A nanobody against an XRE-family regulator from Litorivivens

The target is a transcriptional regulator from Litorivivens with an XRE-family helix-turn-helix domain, and the sequence used here may be only one domain of the protein. The site combines a helix bearing exposed glutamates with the end of a separate helix and the loop that follows it. The binder is a nanobody, numbered sequentially along its chain and not by an antibody convention. All structures here are computed, and every verdict on binding is a prediction drawn from the modeled interface, not a measurement.

Target sequence: MNQKVKATKSERAAVVAEAVLETAHLLGMKDKTLAEVLGLSPGMVSNLRHGKAELEEGKHPFEMAVALIRIYRSLAGIVGLQEKHLRGWFNAHNADLGAVPAELVRKPQGLFTTLTYLDSHRAII

Starting nanobody: EVQLVESGGGVVQPGGSLRLSCVASRISVSRRRMAWYRQTPGNQRDWLATILPDGELGYADSVKGRFTVSRDNAKNTVYLQMNSLRPEDTALYYCRDIDYSYWGQGTLVTVSS

Modelled complex:
């Protein structure tokens, strides 16, 4: 009587890796920038894309990936799913933030500031 | 659930060729990041090759030029063509959807004179 093994940490890490790679694509983020956001080398981002390496739940790169995914989701709730609108907001100077969001996310403080900003500005129904 | 069944392993002489197959169910191999790995006793699984949905290919240095990954979407199958086989290629070979952590039983390749 063996049940199928539930993929807990490994499965969640794989889902997050897939999601953050798609997020970076949708935001027009190059591998170098994504690597900086995650605290990884650009080679490691390529390794994640090809399945040579995995994220680890509970480690810094995983936590940064989750934050970036949340930024995308909050942003899409405000500007919609079209790449030009997502990239337009992400790369333009934001007066409330006093910076370009694409530059802010390169460091953990700016990443979470951007996330908090977007969460507070999602559509209210 | 996703099921991946590897086959095509066997015994070959050095310099020989084999083609491994990975038949998928409940996913479309054309839309998934699909990869091949191998494992020798007492060692971790090594990544070998990847085919991405857009057709981009990636290869480990140890197999570049000798192995080719491909897919047949109509048969929902991923292939690993292995040429110029060497004794160090002897291993258990696995196919994987990178975004799914299940590891099947694999298919054994033995390269010996």
């Amino acid at each position: 009587m063996n049940q199928k093994v539930k993929a807990t940490k490994s499965e969640r890490a794989a889902v997050v890796a897939e999601a953050v790679l798609e997020t970076a694509h949708l935001l027009g983020m190059k591998d170098k920038t994504l690597a900086e956001v995650l605290g990884l080398s650009p080679g490691m981002v390529s390794n994640l894309r090809h399945g040579k390496a995995e994220l680890e739940e509970g480690k810094h790169p995983f936590e940064m990936a989750v934050a970036l995914i949340r930024i995308y989701r909050s942003l899409a709730g405000i500007v919609g799913l079209q790449e030009k609108h997502l990239r337009g907001w992400f790369n333009a100077h934001n007066a409330d933030l006093g910076a370009v969001p694409a530059e802010l996310v390169r460091k953990p403080q700016g990443l979470f500031t951007t996330l908090t900003y977007l969460d507070s500005h999602r559509a209210i129904i | 659930e996703v099921q991946l069944v590897e086959s095509g392993g066997g015994v070959v002489q050095p310099g020989g060729s084999l083609r491994l197959s990975c038949v998928a169910s409940r996913i479309s191999v054309s839309r998934r990041r699909m990869a091949w790995y191998r494992q020798t006793p007492g060692n971790q699984r090594d990544w070998l090759a990847t085919i991405l949905p857009d057709g981009e290919l990636g290869y480990a240095d140890s197999v570049k030029g000798r192995f080719t990954v491909s897919r047949d979407n109509a048969k929902n199958t991923v292939y690993l063509q292995m040429n110029s086989l060497r004794p160090e290629d002897t291993a258990l070979y696995y196919c994987r959807d990178i975004d799914y952590s299940y590891w099947g039983q694999g298919t054994l390749v033995t390269v010996s004179s």

On the target, the glutamate-bearing helix presents Ser10, Glu11, Ala14, Val15 and Glu18. The other helix ends in Leu48, Arg49 and His50, and the loop continues through Gly51, Lys52 and Glu54.

In the starting model, the nanobody's CDR1 pairs Arg32 with target Glu18 and hydrogen-bonds Arg33 to the backbone of Leu48 and Arg49. Framework Trp47 and the CDR2 residues Thr50, Leu52 and Glu56 gather around target His50, while framework Tyr37 bonds to the backbone of Gly51. In CDR3, Arg96 forms a salt bridge with target Glu54, Ile98 rests on His50 and Gly51, Asp99 lies against Glu18, and Ser101 touches Ser10. Each design alters the current lead, the best nanobody so far, and is compared with it.

Tyrosine in place of Ser101, in CDR3, likely makes a far poorer binder than the starting design. The serine sits against target Ser10, and with tyrosine the complex can no longer be modeled with confidence. An aromatic ring may be too large for this spot beside the helix.

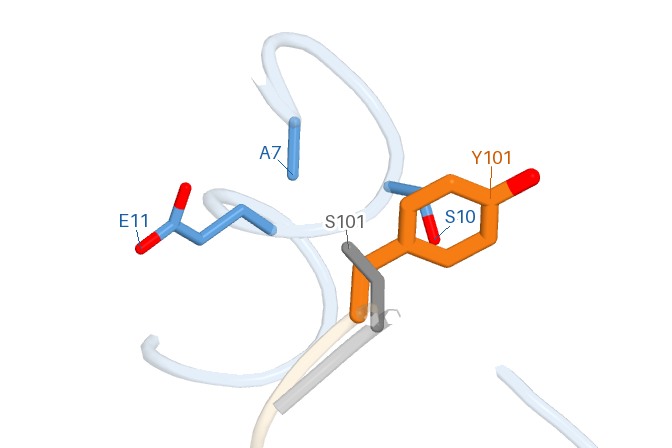
Tyrosine in place of Ser101, laid onto the earlier pose near target Ala7, Ser10 and Glu11, with the old side chain gray, the new one orange and target residues blue. The close-ups each come from a single predicted structure, whose polar contacts are dashed; only those that persist from model to model count as bonds in the text.

Serine in place of Arg96, together with arginine in place of Ser101, is predicted to compromise affinity. Serine cannot reproduce the salt bridge to target Glu54, and arginine puts a long chain where a small one meets Ser10. No reliable pose emerges, and either change could be responsible.

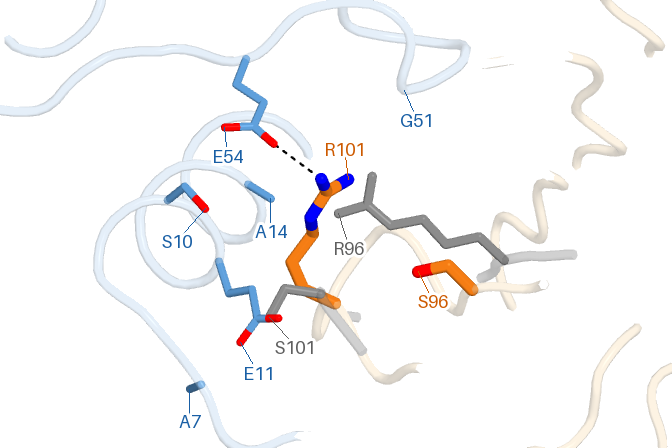
Serine in place of Arg96 and arginine in place of Ser101, with target Ser10, Glu11, Gly51 and Glu54.

With valine in place of Ile98, in CDR3, predicted affinity is gained. Isoleucine contacts target His50 and Gly51, whereas valine, one carbon smaller, keeps only Gly51. The salt bridge from nanobody Arg32 to Glu18 also disappears. The shorter side chain may let the loop settle more comfortably, but the contacts alone do not explain the gain. This design becomes the current lead.

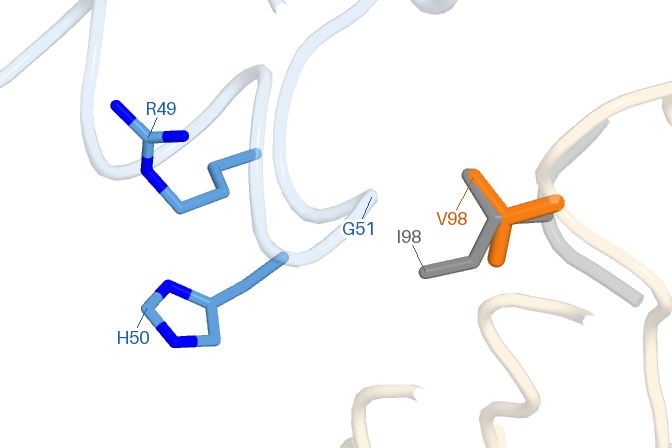
Valine in place of Ile98, beside target Arg49, His50 and Gly51.

Lysine in place of Pro53, in CDR2, gives what is likely a far better binder than the current lead. Proline makes no steady contact, while lysine reaches target Glu18 and forms a salt bridge. Supplying a positive partner to this carboxylate plausibly outweighs the accompanying loss of the hydrogen bond from nanobody Glu56 to His50. Lys53 is carried forward with Val98.

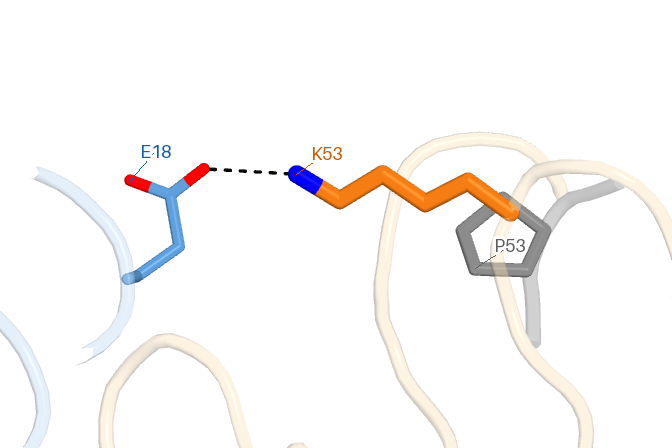
Lysine in place of Pro53, with target Glu18.

Leucine in place of Arg96, combined with phenylalanine in place of Ser101, is expected to weaken binding severely. In the current lead, the arginine pairs with target Glu54 and the serine lies against Glu11. Both replacements offer nonpolar groups to acidic neighbors, and the model finds no dependable placement for the nanobody. Their separate effects cannot be told apart.

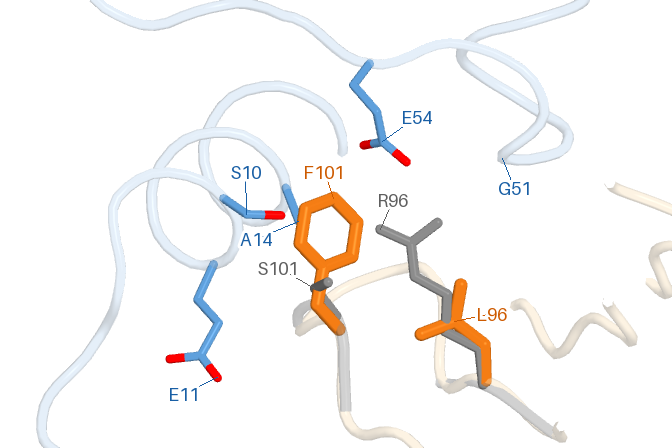
Leucine in place of Arg96 and phenylalanine in place of Ser101, laid onto the earlier pose near target Ser10, Glu11 and Glu54.

As a result of asparagine in place of Asp99, in CDR3, much predicted affinity is lost. The local chemistry looks attractive, since an aspartate close to the like charge of target Glu18 becomes an amide that hydrogen-bonds to it. Nanobody Arg33 also gains a salt bridge to Glu18, and Ser101 a backbone hydrogen bond to Glu11. Against this, nanobody Tyr100 loses its packing on target Val15. That may contribute, but the contacts do not account for so large a decline.

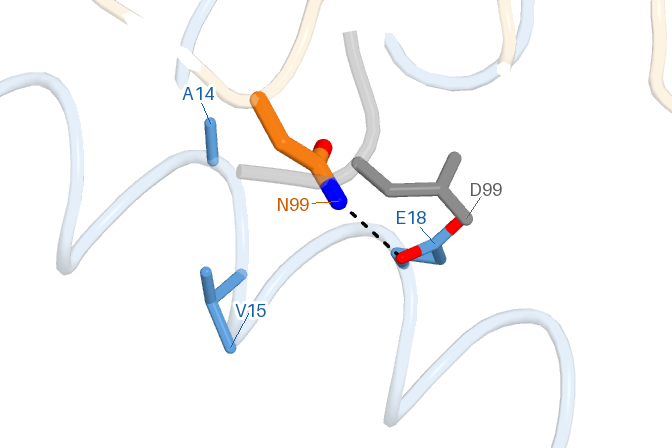
Asparagine in place of Asp99, near target Ala14, Val15 and Glu18.

Lysine in place of Arg33, in CDR1, with leucine in place of Tyr100, in CDR3, likely yields a much poorer binder. The lysine forms a salt bridge with target Glu18 and lies along Arg49, keeping the hydrogen bond to its backbone but losing the one to Leu48. The leucine gives up the tyrosine's contact with Val15 and only grazes Glu11. Either loss could matter, and the new salt bridge evidently does not compensate.

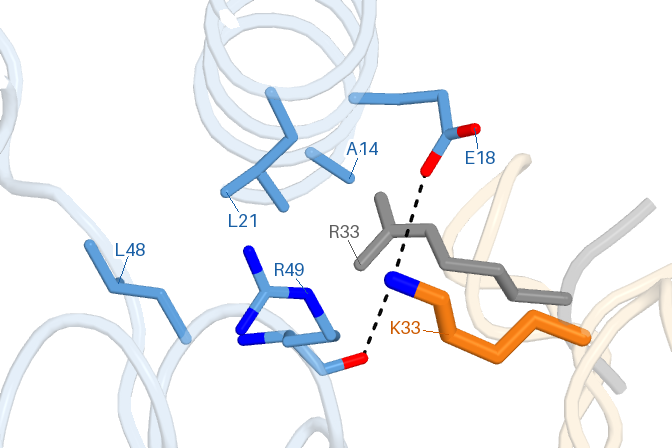
Lysine in place of Arg33, with target Glu18, Leu21, Leu48 and Arg49.

Tyrosine in place of Asp99 sharply reduces modeled affinity. The ring lies against target Glu18 without the aspartate's repulsion, and salt bridges appear from nanobody Arg33 to Glu18 and from Lys53 to Glu22. Yet Tyr100 again comes away from target Val15, as it does with asparagine. Removing the negative charge at position 99 is not sufficient by itself, perhaps because these replacements also disturb how the loop sits.

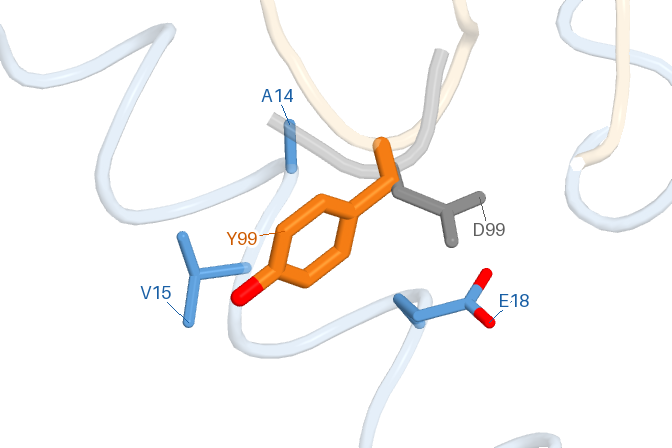
Tyrosine in place of Asp99, near target Ala14, Val15 and Glu18.

With threonine in place of Leu52, in CDR2, and histidine in place of Tyr100, predicted affinity falls steeply. The leucine normally covers target Arg49 and His50, and the tyrosine covers Val15. Both replacements are smaller and more polar, so packing may suffer on both helices, although the resulting pose is too uncertain to show this.

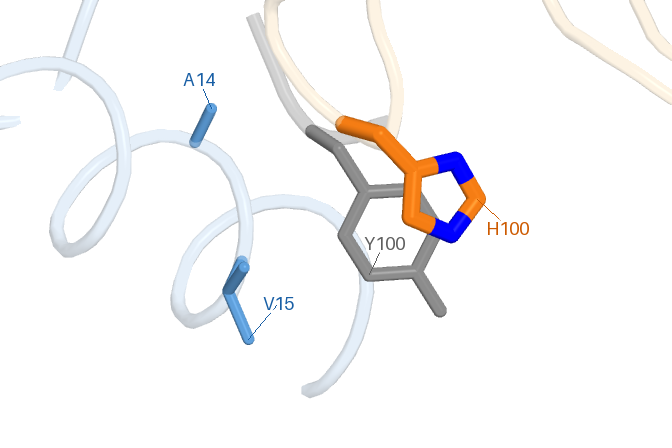
Histidine in place of Tyr100, beside target Ala14 and Val15.

Serine in place of Asp99, together with arginine in place of Tyr100, likely makes a better binder than the current lead. The serine sits against target Glu18 and hydrogen-bonds to it. Nanobody Arg33 gains a salt bridge to the same glutamate, and Ser101 gains contact with Ser10. Arg100 only brushes Glu11, Ala14, Val15 and Glu18, so firm packing on Val15 is dispensable here. A small hydroxyl and an added positive charge plausibly suit this acidic helix, but neither change is tested alone. Both enter the current lead.

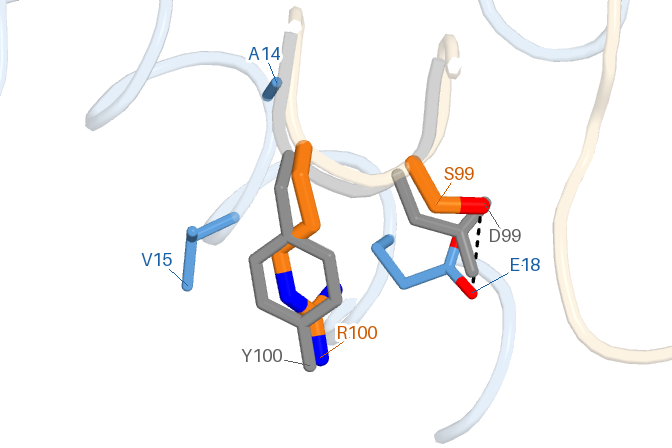
Serine in place of Asp99 and arginine in place of Tyr100, near target Ala14, Val15 and Glu18.

Serine in place of Arg33 is predicted to cost a great deal of affinity. In the current lead, this arginine links the two helices, pairing with target Glu18 while bonding to the backbone of Leu48 and Arg49. Serine has neither the reach nor the charge for that role, which may be why no trustworthy complex results.

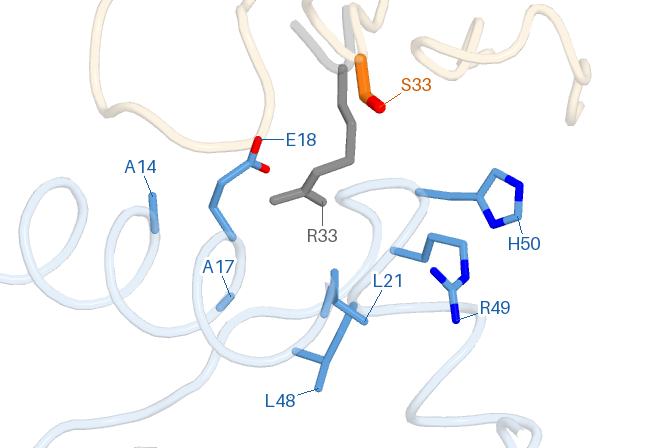
Serine in place of Arg33, laid onto the earlier pose among target Glu18, Leu21, Leu48 and Arg49.

When aspartate stands in place of Leu52 and leucine in place of Ser99, a large share of predicted affinity is lost. The aspartate puts a charge where a hydrophobic side chain rests on target Arg49 and His50, and the new leucine cannot supply the serine's hydrogen bond to Glu18. The binding mode becomes uncertain, and the blame cannot be divided between the changes.

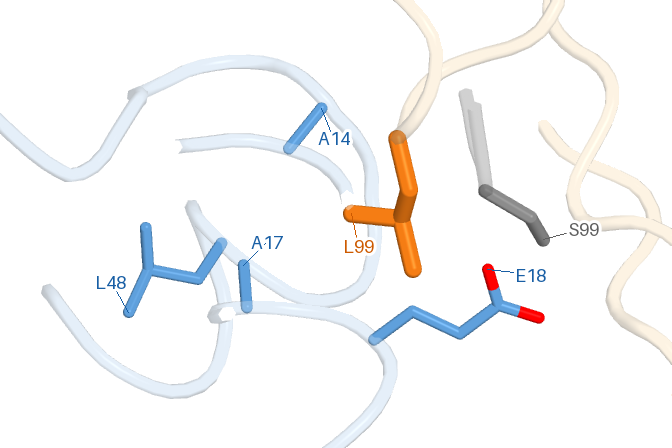
Leucine in place of Ser99, near target Ala14, Ala17, Glu18 and Leu48.

Threonine in place of Ser101 likely produces a far poorer binder. In the current lead, the serine touches target Ser10 and Glu11 and hydrogen-bonds to Ser10. Threonine keeps the packing but loses that bond, and the bond from nanobody Ser99 to Glu18 goes too. Its extra methyl, branching close to the backbone, may shift the loop enough to misalign both hydroxyls.

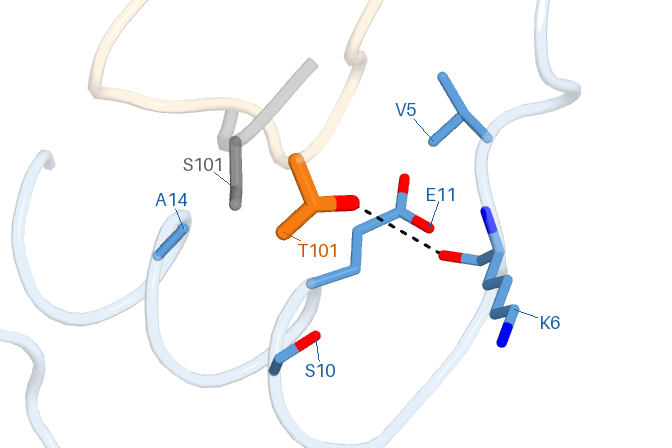
Threonine in place of Ser101, with target Ser10, Glu11 and Ala14.

Arginine in place of Lys53 is expected to leave affinity essentially intact. It forms the same salt bridge with target Glu18, suggesting that this position needs a long, positive side chain and is indifferent to which one. The current lead keeps its lysine.

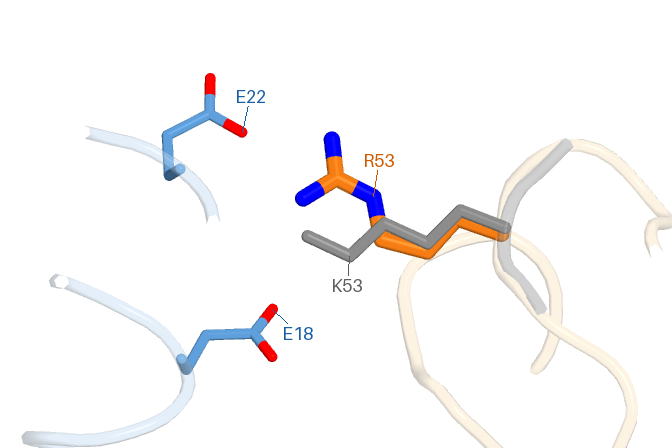
Arginine in place of Lys53, with target Glu18 and Glu22.

With asparagine in place of Ser101, predicted affinity is neither gained nor lost to any clear degree. The amide preserves the hydrogen bond to target Ser10 and the contact with Glu11, though it no longer packs against Ser10. Unlike threonine, asparagine does not branch next to the backbone, and it is much smaller than tyrosine, which may explain why it is tolerated. Serine stays in the current lead.

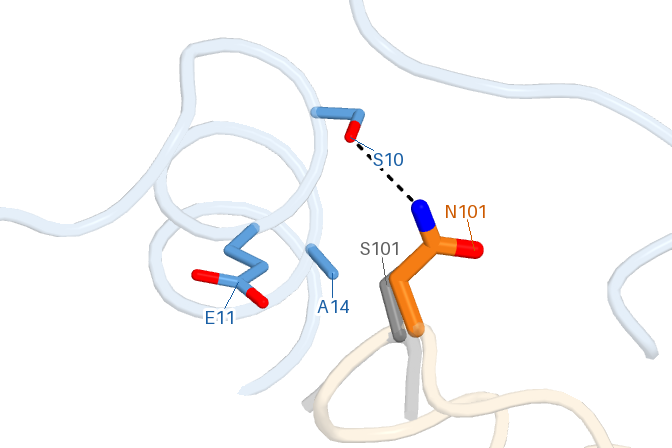
Asparagine in place of Ser101, with target Ser10, Glu11 and Ala14.

Tyrosine in place of Arg33 likely makes a much poorer binder than the current lead. The neutral ring cannot replace the salt bridge to target Glu18 and is poorly equipped to bond to the backbone of both Leu48 and Arg49. As with serine, the model fails to settle on a convincing pose, suggesting that size is no substitute for the guanidinium group.

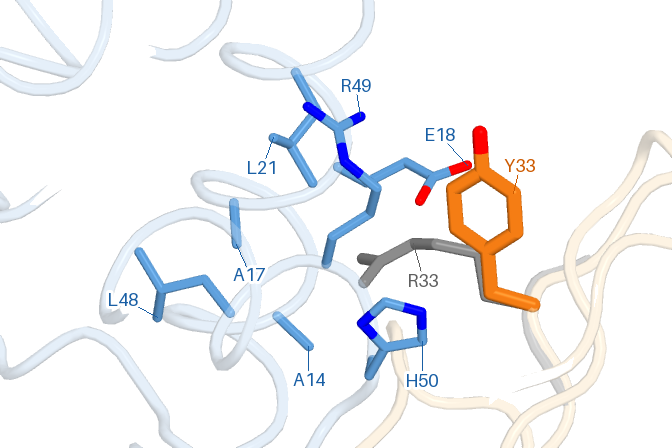
Tyrosine in place of Arg33, laid onto the earlier pose among target Glu18, Leu21, Leu48 and Arg49.

Histidine in place of Tyr102, in CDR3, spares predicted affinity. The tyrosine makes only glancing contact with target Glu11. Histidine packs against that glutamate while nanobody Ser101 lets go of it, an apparently even trade. The change is not kept.

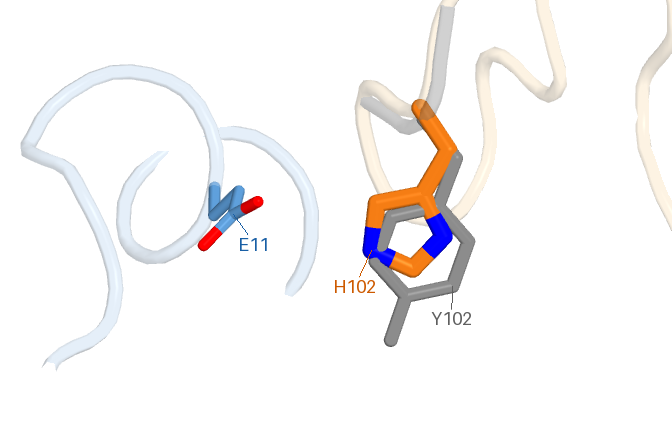
Histidine in place of Tyr102, beside target Glu11.

The best design overall carries lysine in place of Pro53, valine in place of Ile98, serine in place of Asp99 and arginine in place of Tyr100. Its interface is modeled with confidence, and it is predicted to bind far better than the starting nanobody.

Final nanobody: EVQLVESGGGVVQPGGSLRLSCVASRISVSRRRMAWYRQTPGNQRDWLATILKDGELGYADSVKGRFTVSRDNAKNTVYLQMNSLRPEDTALYYCRDVSRSYWGQGTLVTVSS

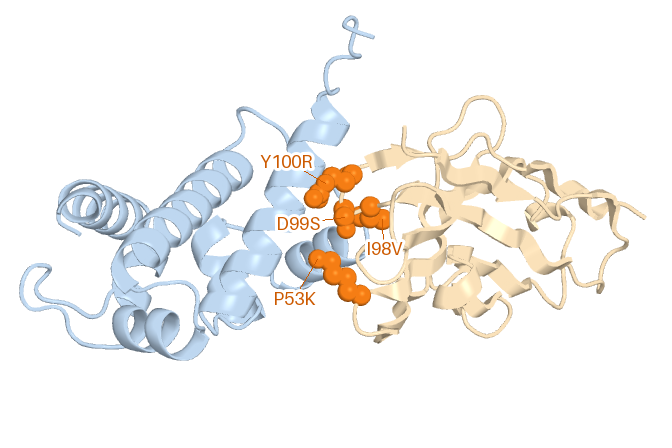
The final complex, with the target pale blue, the nanobody pale orange and the side chains that differ from the start as orange spheres.

The predictions favor a binder that surrounds target Glu18 with positive charges and hydrogen-bond donors. That means lysine or arginine at nanobody position 53, and arginine at 33, where it also holds the backbone of Leu48 and Arg49. Serine at 99 is favored in company with arginine at 100. Position 101 suits serine or asparagine, able to bond to target Ser10, while 102 accepts tyrosine or histidine.

Around the target's His50 and the following loop, the favored design has valine at 98 against Gly51, leucine at 52 on Arg49 and His50, and arginine at 96 paired with Glu54. The latter two are replaced only alongside other changes, so their importance is inferred. Nanobody Tyr37, Trp47 and Thr50 hold the target backbone here and are never varied.

The predictions disfavor replacing Arg33 with a neutral residue, putting threonine or a bulky side chain at 101, and putting asparagine or tyrosine at 99 beside Tyr100. A new salt bridge or hydrogen bond is not enough to recommend a change, since this site appears to reward such contacts only when the neighboring loop also fits.